Interviewer: The target is a bacterial DUF3467 domain-containing protein: MEGYNTSIEYKGATFMIQTQDKGPAFNYIESLIYLSGRLIASKRLNYTAHLEKPNLKEIIQQMVEDLHAEVLDEIVEGKYDKFLE

The starting binder is an antibody Fv: VH: EVQLLESGGGLVQPGGSLRLSCAASGFTVRDDRMSWVRQAPGKGLEWVSSIRWISGKTYYADSVKGRFTISRDNSKNTLYLQMNSLRAEDTAVYYCAREKLRIKYLTLDMDVWGQGTTVTVSS VL: QAVLTQPASLSASPGASASLTCTLRSGINVGRDNIYWYQQKPGSPPQYLLRYYSDSNKQQGSGVPSRFSGSKDASANAGILLISGLQSEDEADYYCMIQLGPLSVFGGGTKLTVL

Folding the sequences together gives this model.
Amino acid sequence: MEGYNTSIEYKGATFMIQTQDKGPAFNYIESLIYLSGRLIASKRLNYTAHLEKPNLKEIIQQMVEDLHAEVLDEIVEGKYDKFLE
Amino acid sequence: EVQLLESGGGLVQPGGSLRLSCAASGFTVRDDRMSWVRQAPGKGLEWVSSIRWISGKTYYADSVKGRFTISRDNSKNTLYLQMNSLRAEDTAVYYCAREKLRIKYLTLDMDVWGQGTTVTVSS
Amino acid sequence: QAVLTQPASLSASPGASASLTCTLRSGINVGRDNIYWYQQKPGSPPQYLLRYYSDSNKQQGSGVPSRFSGSKDASANAGILLISGLQSEDEADYYCMIQLGPLSVFGGGTKLTVL
Repeated sequence: MEGYNTSIEYKGATFMIQTQDKGPAFNYIESLIYLSGRLIASKRLNYTAHLEKPNLKEIIQQMVEDLHAEVLDEIVEGKYDKFLE
Repeated sequence: EVQLLESGGGLVQPGGSLRLSCAASGFTVRDDRMSWVRQAPGKGLEWVSSIRWISGKTYYADSVKGRFTISRDNSKNTLYLQMNSLRAEDTAVYYCAREKLRIKYLTLDMDVWGQGTTVTVSS
Repeated sequence: QAVLTQPASLSASPGASASLTCTLRSGINVGRDNIYWYQQKPGSPPQYLLRYYSDSNKQQGSGVPSRFSGSKDASANAGILLISGLQSEDEADYYCMIQLGPLSVFGGGTKLTVL
């Protein structure tokens, strides 16, 4: 099960985004958003509704990829610009 | 090569409806933010609407909110603009554009534009 | 008032340089925004020229000659498109654009005449 770590420069500041499956103890995926090493936000998506599906691993991997991309979209669209001041 | 081709323009009366299409080739519309930008005769460029690449979240200019709906069909690799309650001021050439996400600096570049389709709203 | 203000027209001689300005409304800091530039010739769609944030953070559009460059004038709160070595084919309308949150906002455009 692959997680994603992306480090980017946005408007002169370094963001780091870490998105991963938290595993069977938690049944959610989580994305952590860091600005210059400080955690400024997190997002979670629960997958309990999918636990009995035969393609669970594929569903989780797609959810991780989509959440990671969604966070990048939110950053580029200015959701976290308030932290740049 | 990456191409965008708009269609569905034409003459329509005020209060009417029209649906524009933008067929994409050389890339997957789900993978990039897509936009409609219009230009009235003799005027400048006006952004109309965008749709976010993965989630499909939509954004609209105030001038079209509640009247226009952007959508896409990923299986047909096609972007749409449903235009309802059309007004004379909606008369324009409508372009579709790809906004390419550049990861290094996290920017959205409108790097590919279609040739446009003309919408005329007249009595 | 307007989010982006561009002069309506500008003239310059072949071989000279043209400096096209894009002034941001009070309350929007040019130093914190990417400034995008587009060229449009009559009867054609706009074409992406470049994006400028800083000298170390910029992007040239595909096939766009290096004589096109971006900069900023912080004291005027403006983005600048510099076109050096002007050629007759540079005669066109030029638009600046910024992304204001999830919204894209264009300037009114500058008609460049090369005489």

Where do they meet?

Designer: On an acidic helix and a neighbouring strand and loop. Every structure and effect I describe is computed, not measured. Binder residues carry H: or L: for the heavy or light chain, target residues have no prefix, and numbering is sequential along each chain.

On the helix, H:R30 pairs with D66, H:R33 with E77, and H:R52 with E70, D73 and E77. H:W53 lies against A69 and D73. The heavy chain's third loop meets E9 on the strand and a hydrophobic patch around V76, while the light chain holds K11.

Interviewer: In the first trial, does L:D33E+L:Y53D do anything to binding at all?

Designer: Yes, it is predicted to weaken it greatly. L:D33 forms a salt bridge with K11, while L:Y53 rests against that lysine and hydrogen-bonds to its backbone. The variant has no reliable pose, so I can only infer that extra negative charge is no substitute for this arrangement.

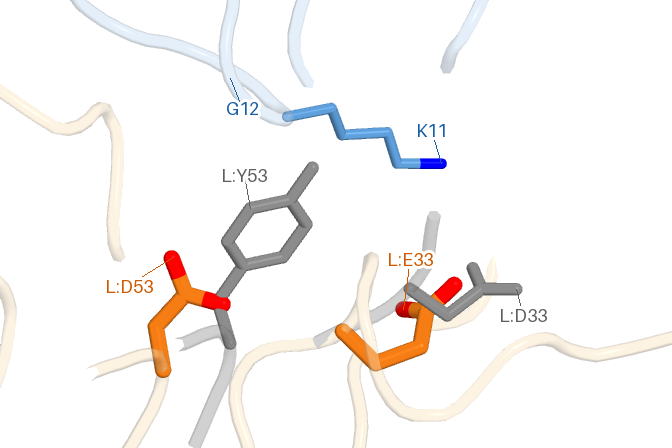
L:D33E+L:Y53D near K11 and G12, with old side chains gray, new ones orange and target residues blue. Throughout, dashed lines are the polar contacts of just the one model drawn; the text follows the consensus of the predictions, so the two can differ.

Interviewer: What is your best estimate for H:R52N: does it strengthen, weaken or preserve binding?

Designer: Preserves it, by this estimate. The salt bridges to E70, D73 and E77 give way to hydrogen bonds with D73 and E77, which seem to suffice. Neutral mutations, like harmful ones, are not carried forward.

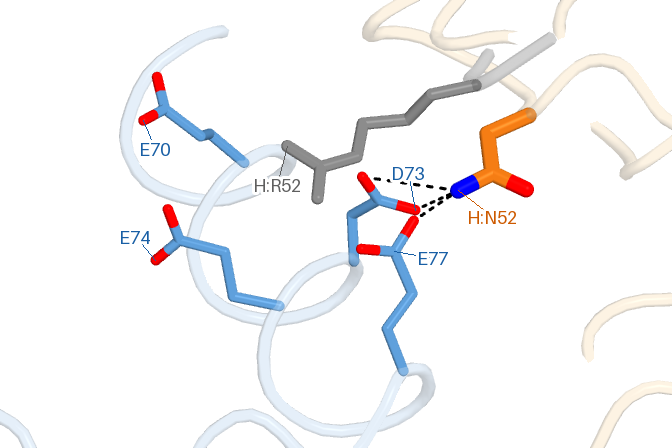
H:R52N with E70, D73, E74 and E77.

Interviewer: Does H:R33K disrupt association with the target?

Designer: Yes, predicted association is weaker. Lysine keeps the charge but loses the salt bridge to E77, and H:Y59 stops packing against that glutamate. Arginine's longer reach and broad guanidinium group probably matter here.

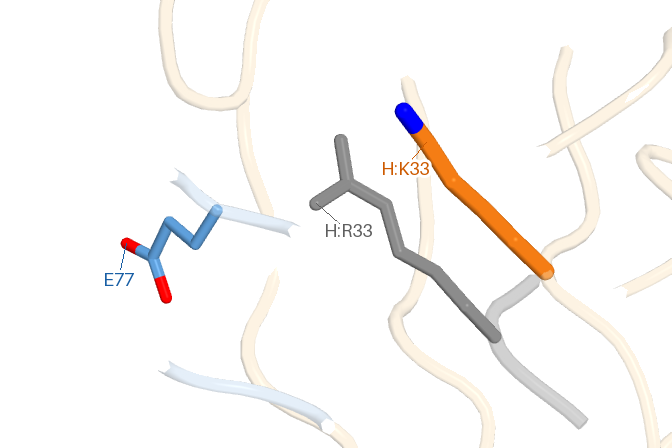
H:R33K with E77.

Interviewer: What happens to affinity with H:R52H+L:Y53W?

Designer: Predicted affinity holds steady. Histidine hydrogen-bonds to D73 in place of arginine's salt bridges, and tryptophan covers K11 and G12 without tyrosine's hydrogen bond. The H:R33 and L:D33 salt bridges also go, but H:K57 now pairs with E77 and H:S55 bonds to D73, perhaps compensating.

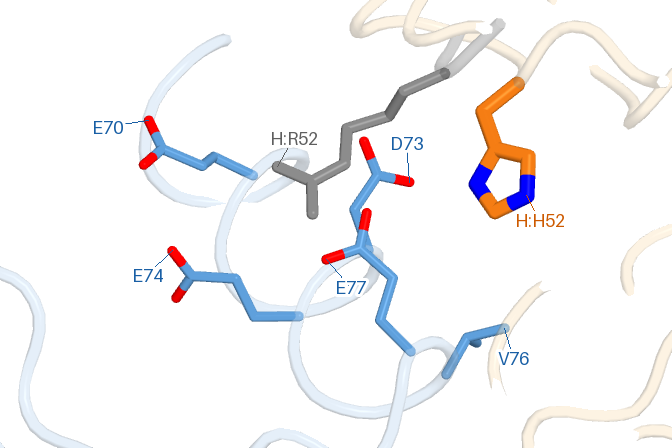
H:R52H with E70, D73, E74, V76 and E77.

Interviewer: Evaluate the effect of L:N57M on affinity.

Designer: Computed affinity decreases sharply. This asparagine, in the light chain's second loop, only grazes E9, and the methionine variant cannot be placed with confidence. The contacts don't explain so large a loss.

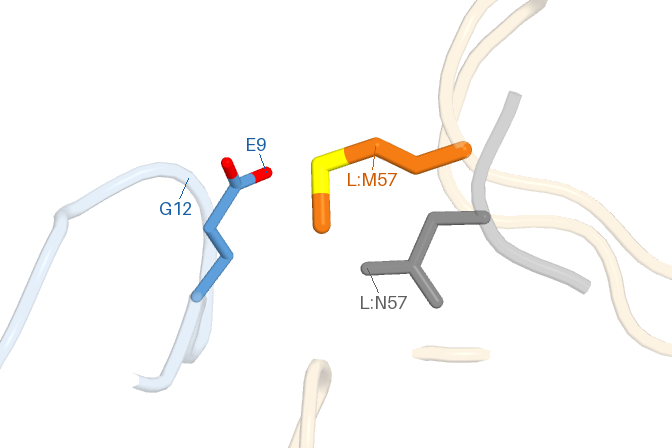
L:N57M with E9 and G12.

Interviewer: Does H:R33I improve binding?

Designer: No, it makes predicted binding worse. Isoleucine merely brushes D73 and cannot pair with E77. As with lysine, H:Y59 loses its packing there too, suggesting that the arginine helps organize this corner.

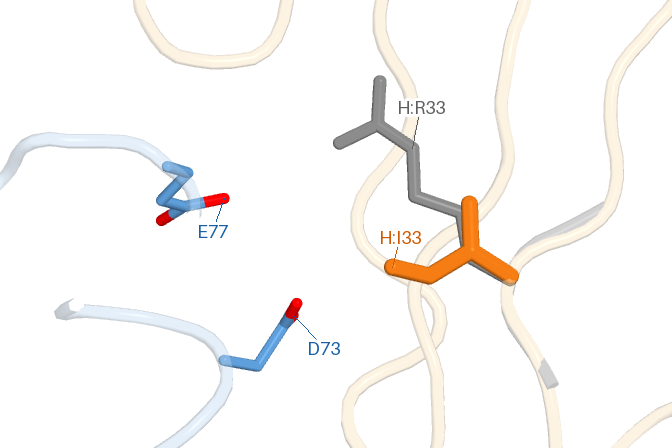
H:R33I with D73 and E77.

Interviewer: Does H:K104N+H:Y105R affect binding at all?

Designer: Yes, modelled binding is much weaker. Beforehand, H:K104 makes a backbone-to-backbone hydrogen bond with E9 and H:Y105 lies against it. Afterwards, no dependable pose emerges. An arginine near a glutamate sounds attractive, but the pair may unsettle the loop.

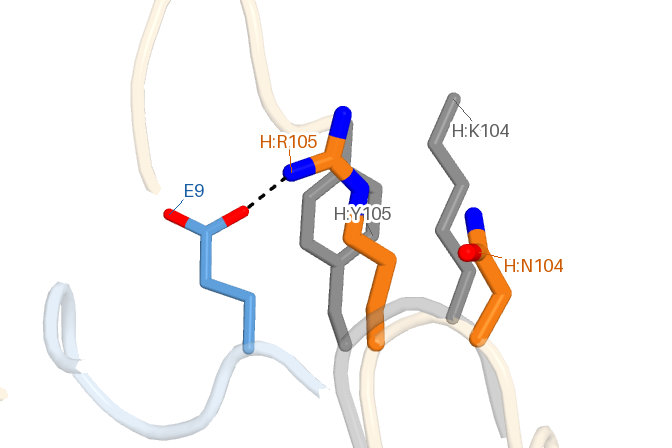
H:K104N+H:Y105R with E9.

Interviewer: Would you estimate that H:Y105H strengthens, weakens or preserves binding?

Designer: Preserves it, according to the prediction. Histidine trades tyrosine's packing against E9 for a hydrogen bond to it, apparently an even exchange.

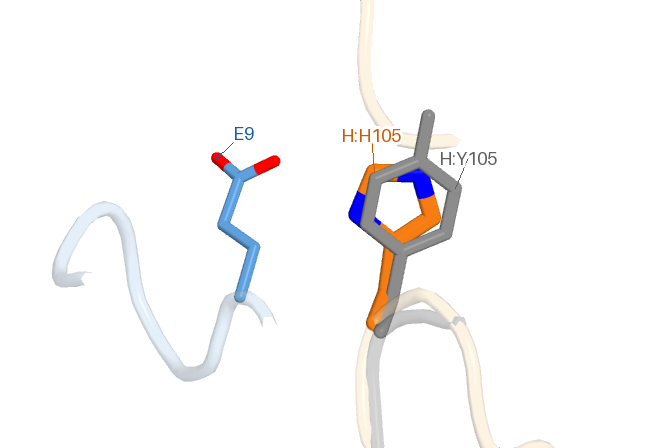
H:Y105H with E9.

Interviewer: Does H:L106Y+L:R32Y disrupt association?

Designer: Yes, severe disruption is predicted. H:L106 nestles among I8, Y10, L72, I75 and V76, whereas L:R32 only skims K11 and the target's C-terminal end. The variant's pose is uncertain. Tyrosine may be too bulky for leucine's place, though neither mutation is tested alone.

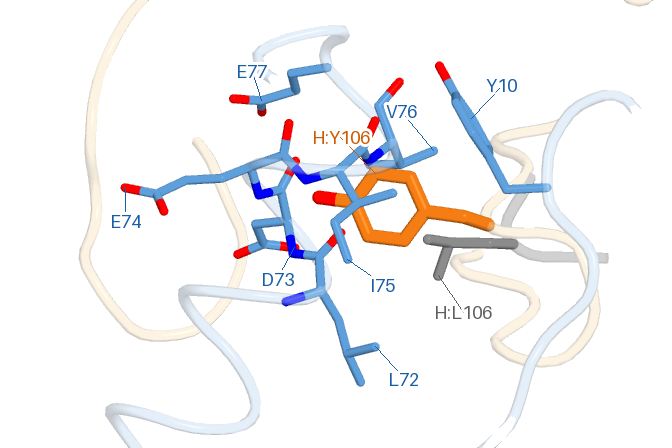
H:L106Y laid onto the earlier design's pose, with Y10 and L72 through E77.

Interviewer: What happens to affinity when H:L106G is introduced?

Designer: Predicted affinity rises, making this the best design so far. Leucine's hydrophobic contacts disappear, but glycine takes over the backbone bond to E9 from H:K104. H:L101 now meets L72, and H:I103 meets T6 and I8. Glycine's flexibility may let the loop settle better along the strand, even though H:Y105 loses its packing and H:R52 its salt bridge to D73.

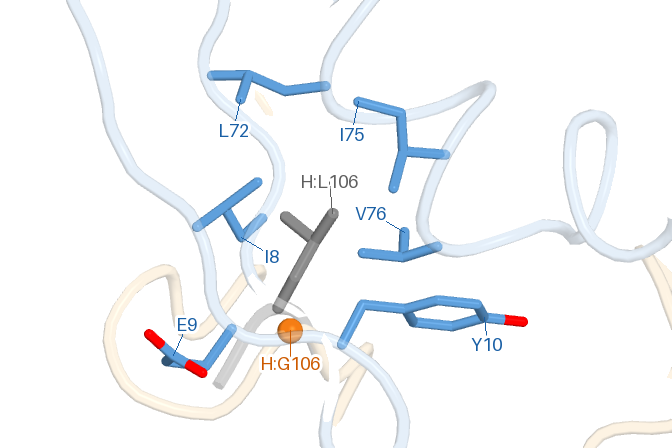
H:L106G with I8, E9, Y10, L72, I75 and V76.

Interviewer: With that glycine kept, evaluate L:D33K+L:P102A.

Designer: Expected affinity decreases steeply. Alanine touches E77 as proline does, but lysine replaces the salt bridge to K11 with a nearby like charge. Repulsion is the likelier cause, although H:R52 and H:S55 also lose their hold on E70.

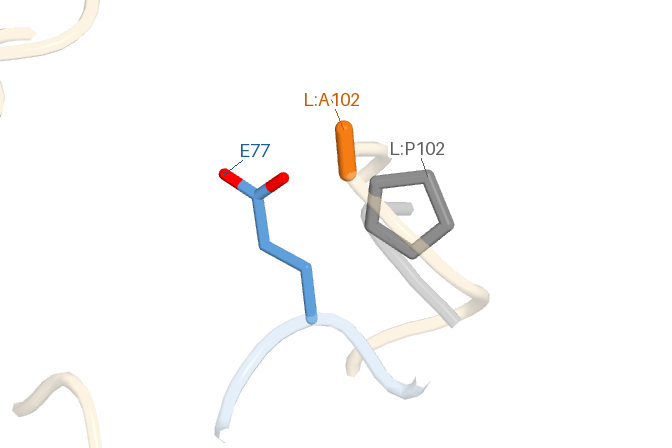
L:P102A with E77.

Interviewer: Does H:R52N+L:P102R improve binding?

Designer: No, computed binding is far worse. In the best design so far, H:R52 pairs with E70 and E77, and L:P102 sits against E77. The variant finds no convincing pose. H:R52N is tolerated in the starting design, so I suspect replacing the compact, rigid proline, but the backgrounds differ.

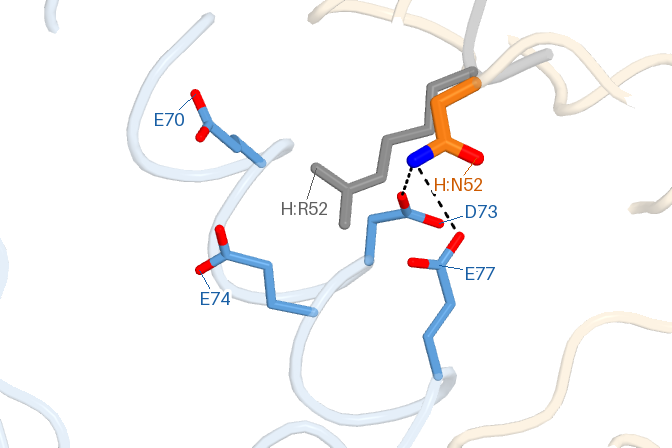
H:R52N with E70, D73, E74 and E77.

Interviewer: Does H:D32Y+H:W53R do anything to binding?

Designer: Yes, it is predicted to strengthen it greatly, and both mutations join the best design so far. In the glycine-bearing design, H:W53 has no stable contact, whereas arginine lies against D73 and forms a salt bridge with it. H:Y32 makes no lasting contact but replaces an aspartate close to D73. Both changes plausibly suit the acidic helix, so neither gets sole credit.

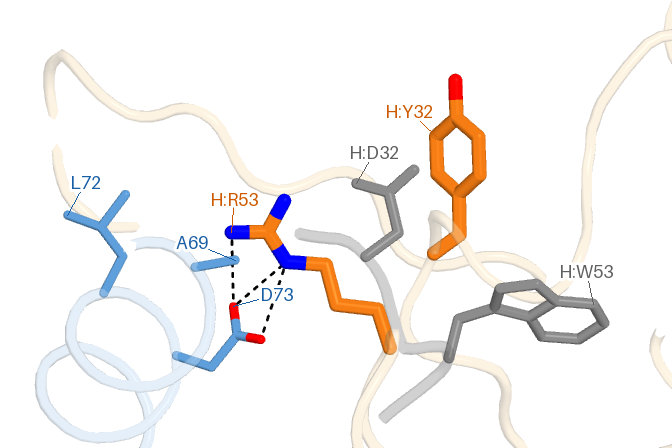
H:D32Y+H:W53R with A69, L72 and D73.

Interviewer: What is your best estimate for L:N34D?

Designer: It preserves binding, by this estimate. Both side chains only graze K11, so the added negative charge yields no salt bridge.

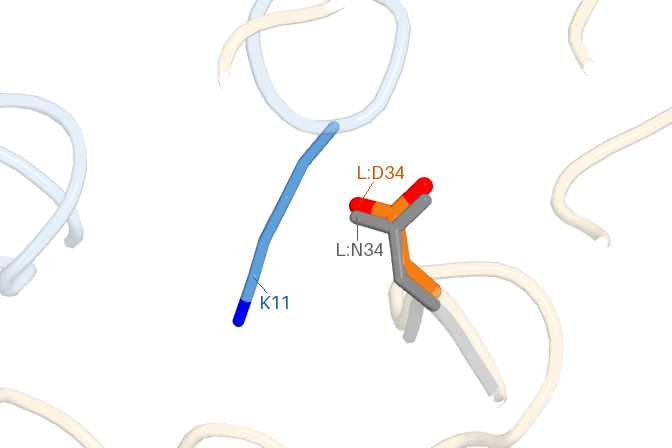
L:N34D with K11.

Interviewer: Does L:Q99R+L:P102A disrupt association?

Designer: No, modelled association is essentially unaffected. Glutamine skims K11 and V76, arginine skims V76 and E77, and alanine retains proline's contact with E77. This tolerance adds to the suspicion that L:D33K causes the earlier loss.

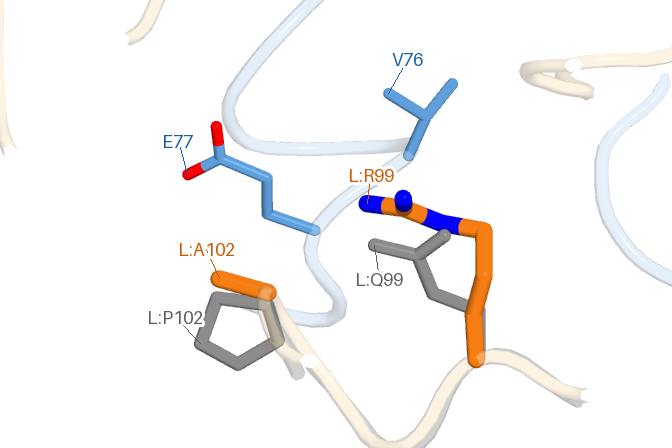
L:Q99R+L:P102A with V76 and E77.

Interviewer: What happens to affinity with H:R53W+H:G106L?

Designer: Predicted affinity falls a long way. Tryptophan still touches D73 but cannot form the salt bridge. Leucine refills the hydrophobic patch, which glycine now only brushes, so more packing need not mean a better design. This variant is the start plus H:D32Y, suggesting that the tyrosine alone is not enough.

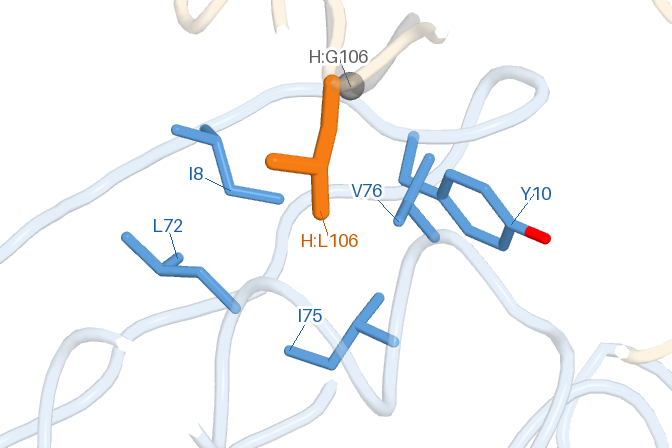
H:G106L with I8, Y10, L72, I75 and V76.

Interviewer: Evaluate the effect of H:E99Q.

Designer: There is no discernible effect on computed affinity. Neither residue, at the base of the heavy chain's third loop, steadily touches the target. Elsewhere, H:Y105 regains its packing against E9, while H:R52 and H:S55 release E70.

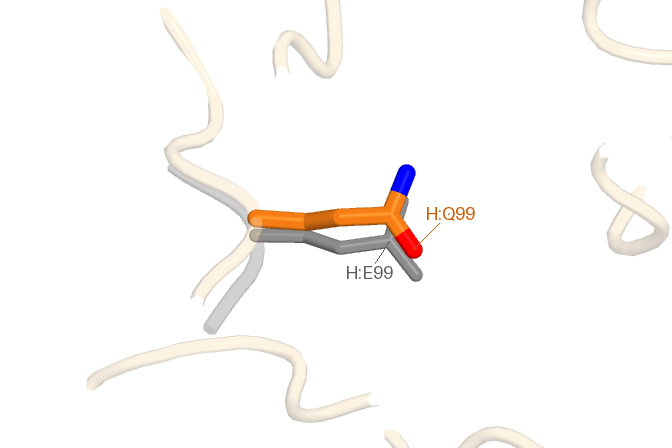
H:E99Q, with no target residue close enough to be drawn.

Interviewer: Does L:N57P improve binding?

Designer: No, it is predicted to be roughly neutral. The faint E9 contact disappears, while H:R52 gains a salt bridge to E74 and H:I103 meets T6. Asparagine itself therefore seems dispensable, which leaves the methionine result unexplained.

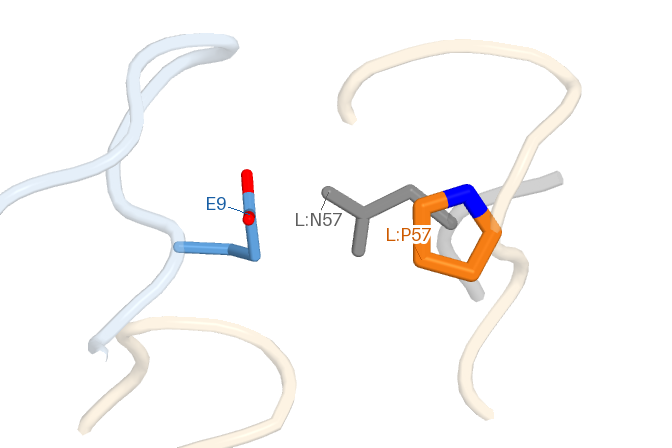
L:N57P with E9.

Interviewer: Which design is best overall?

Designer: The one carrying H:D32Y+H:W53R+H:L106G, which has a confidently modelled interface and is predicted to bind far better than the start: VH: EVQLLESGGGLVQPGGSLRLSCAASGFTVRDYRMSWVRQAPGKGLEWVSSIRRISGKTYYADSVKGRFTISRDNSKNTLYLQMNSLRAEDTAVYYCAREKLRIKYGTLDMDVWGQGTTVTVSS VL: QAVLTQPASLSASPGASASLTCTLRSGINVGRDNIYWYQQKPGSPPQYLLRYYSDSNKQQGSGVPSRFSGSKDASANAGILLISGLQSEDEADYYCMIQLGPLSVFGGGTKLTVL

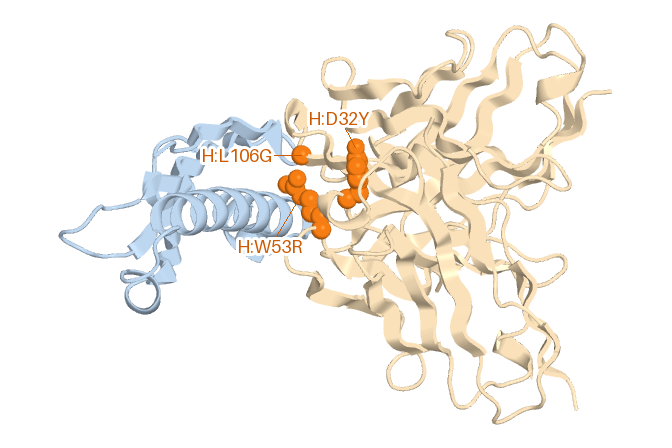
The whole final complex, with the target pale blue, the binder pale orange and side chains that differ from the start as orange spheres.

Interviewer: What does this target want from a binder?

Designer: The predictions favor arginines facing the acidic helix: H:R30 at D66, H:R53 at D73 and H:R33 at E77, where neither lysine nor isoleucine substitutes. H:R52 pairs with E70 and E77, though a smaller polar residue can serve in the starting design. H:Y59 and the compact L:P102 also rest against E77.

Beside the strand, they favor the tiny, flexible H:G106, with the H:K104 backbone bonded to E9 in the final design and H:L101 and H:L108 covering V76. At K11, they favor the acidic L:D33 and an aromatic ring such as L:Y53.

They argue against L:N57M and, less certainly because the mutations come in pairs, against a positive charge beside K11, a bulky ring replacing H:G106, and arginine replacing H:Y105 or L:P102.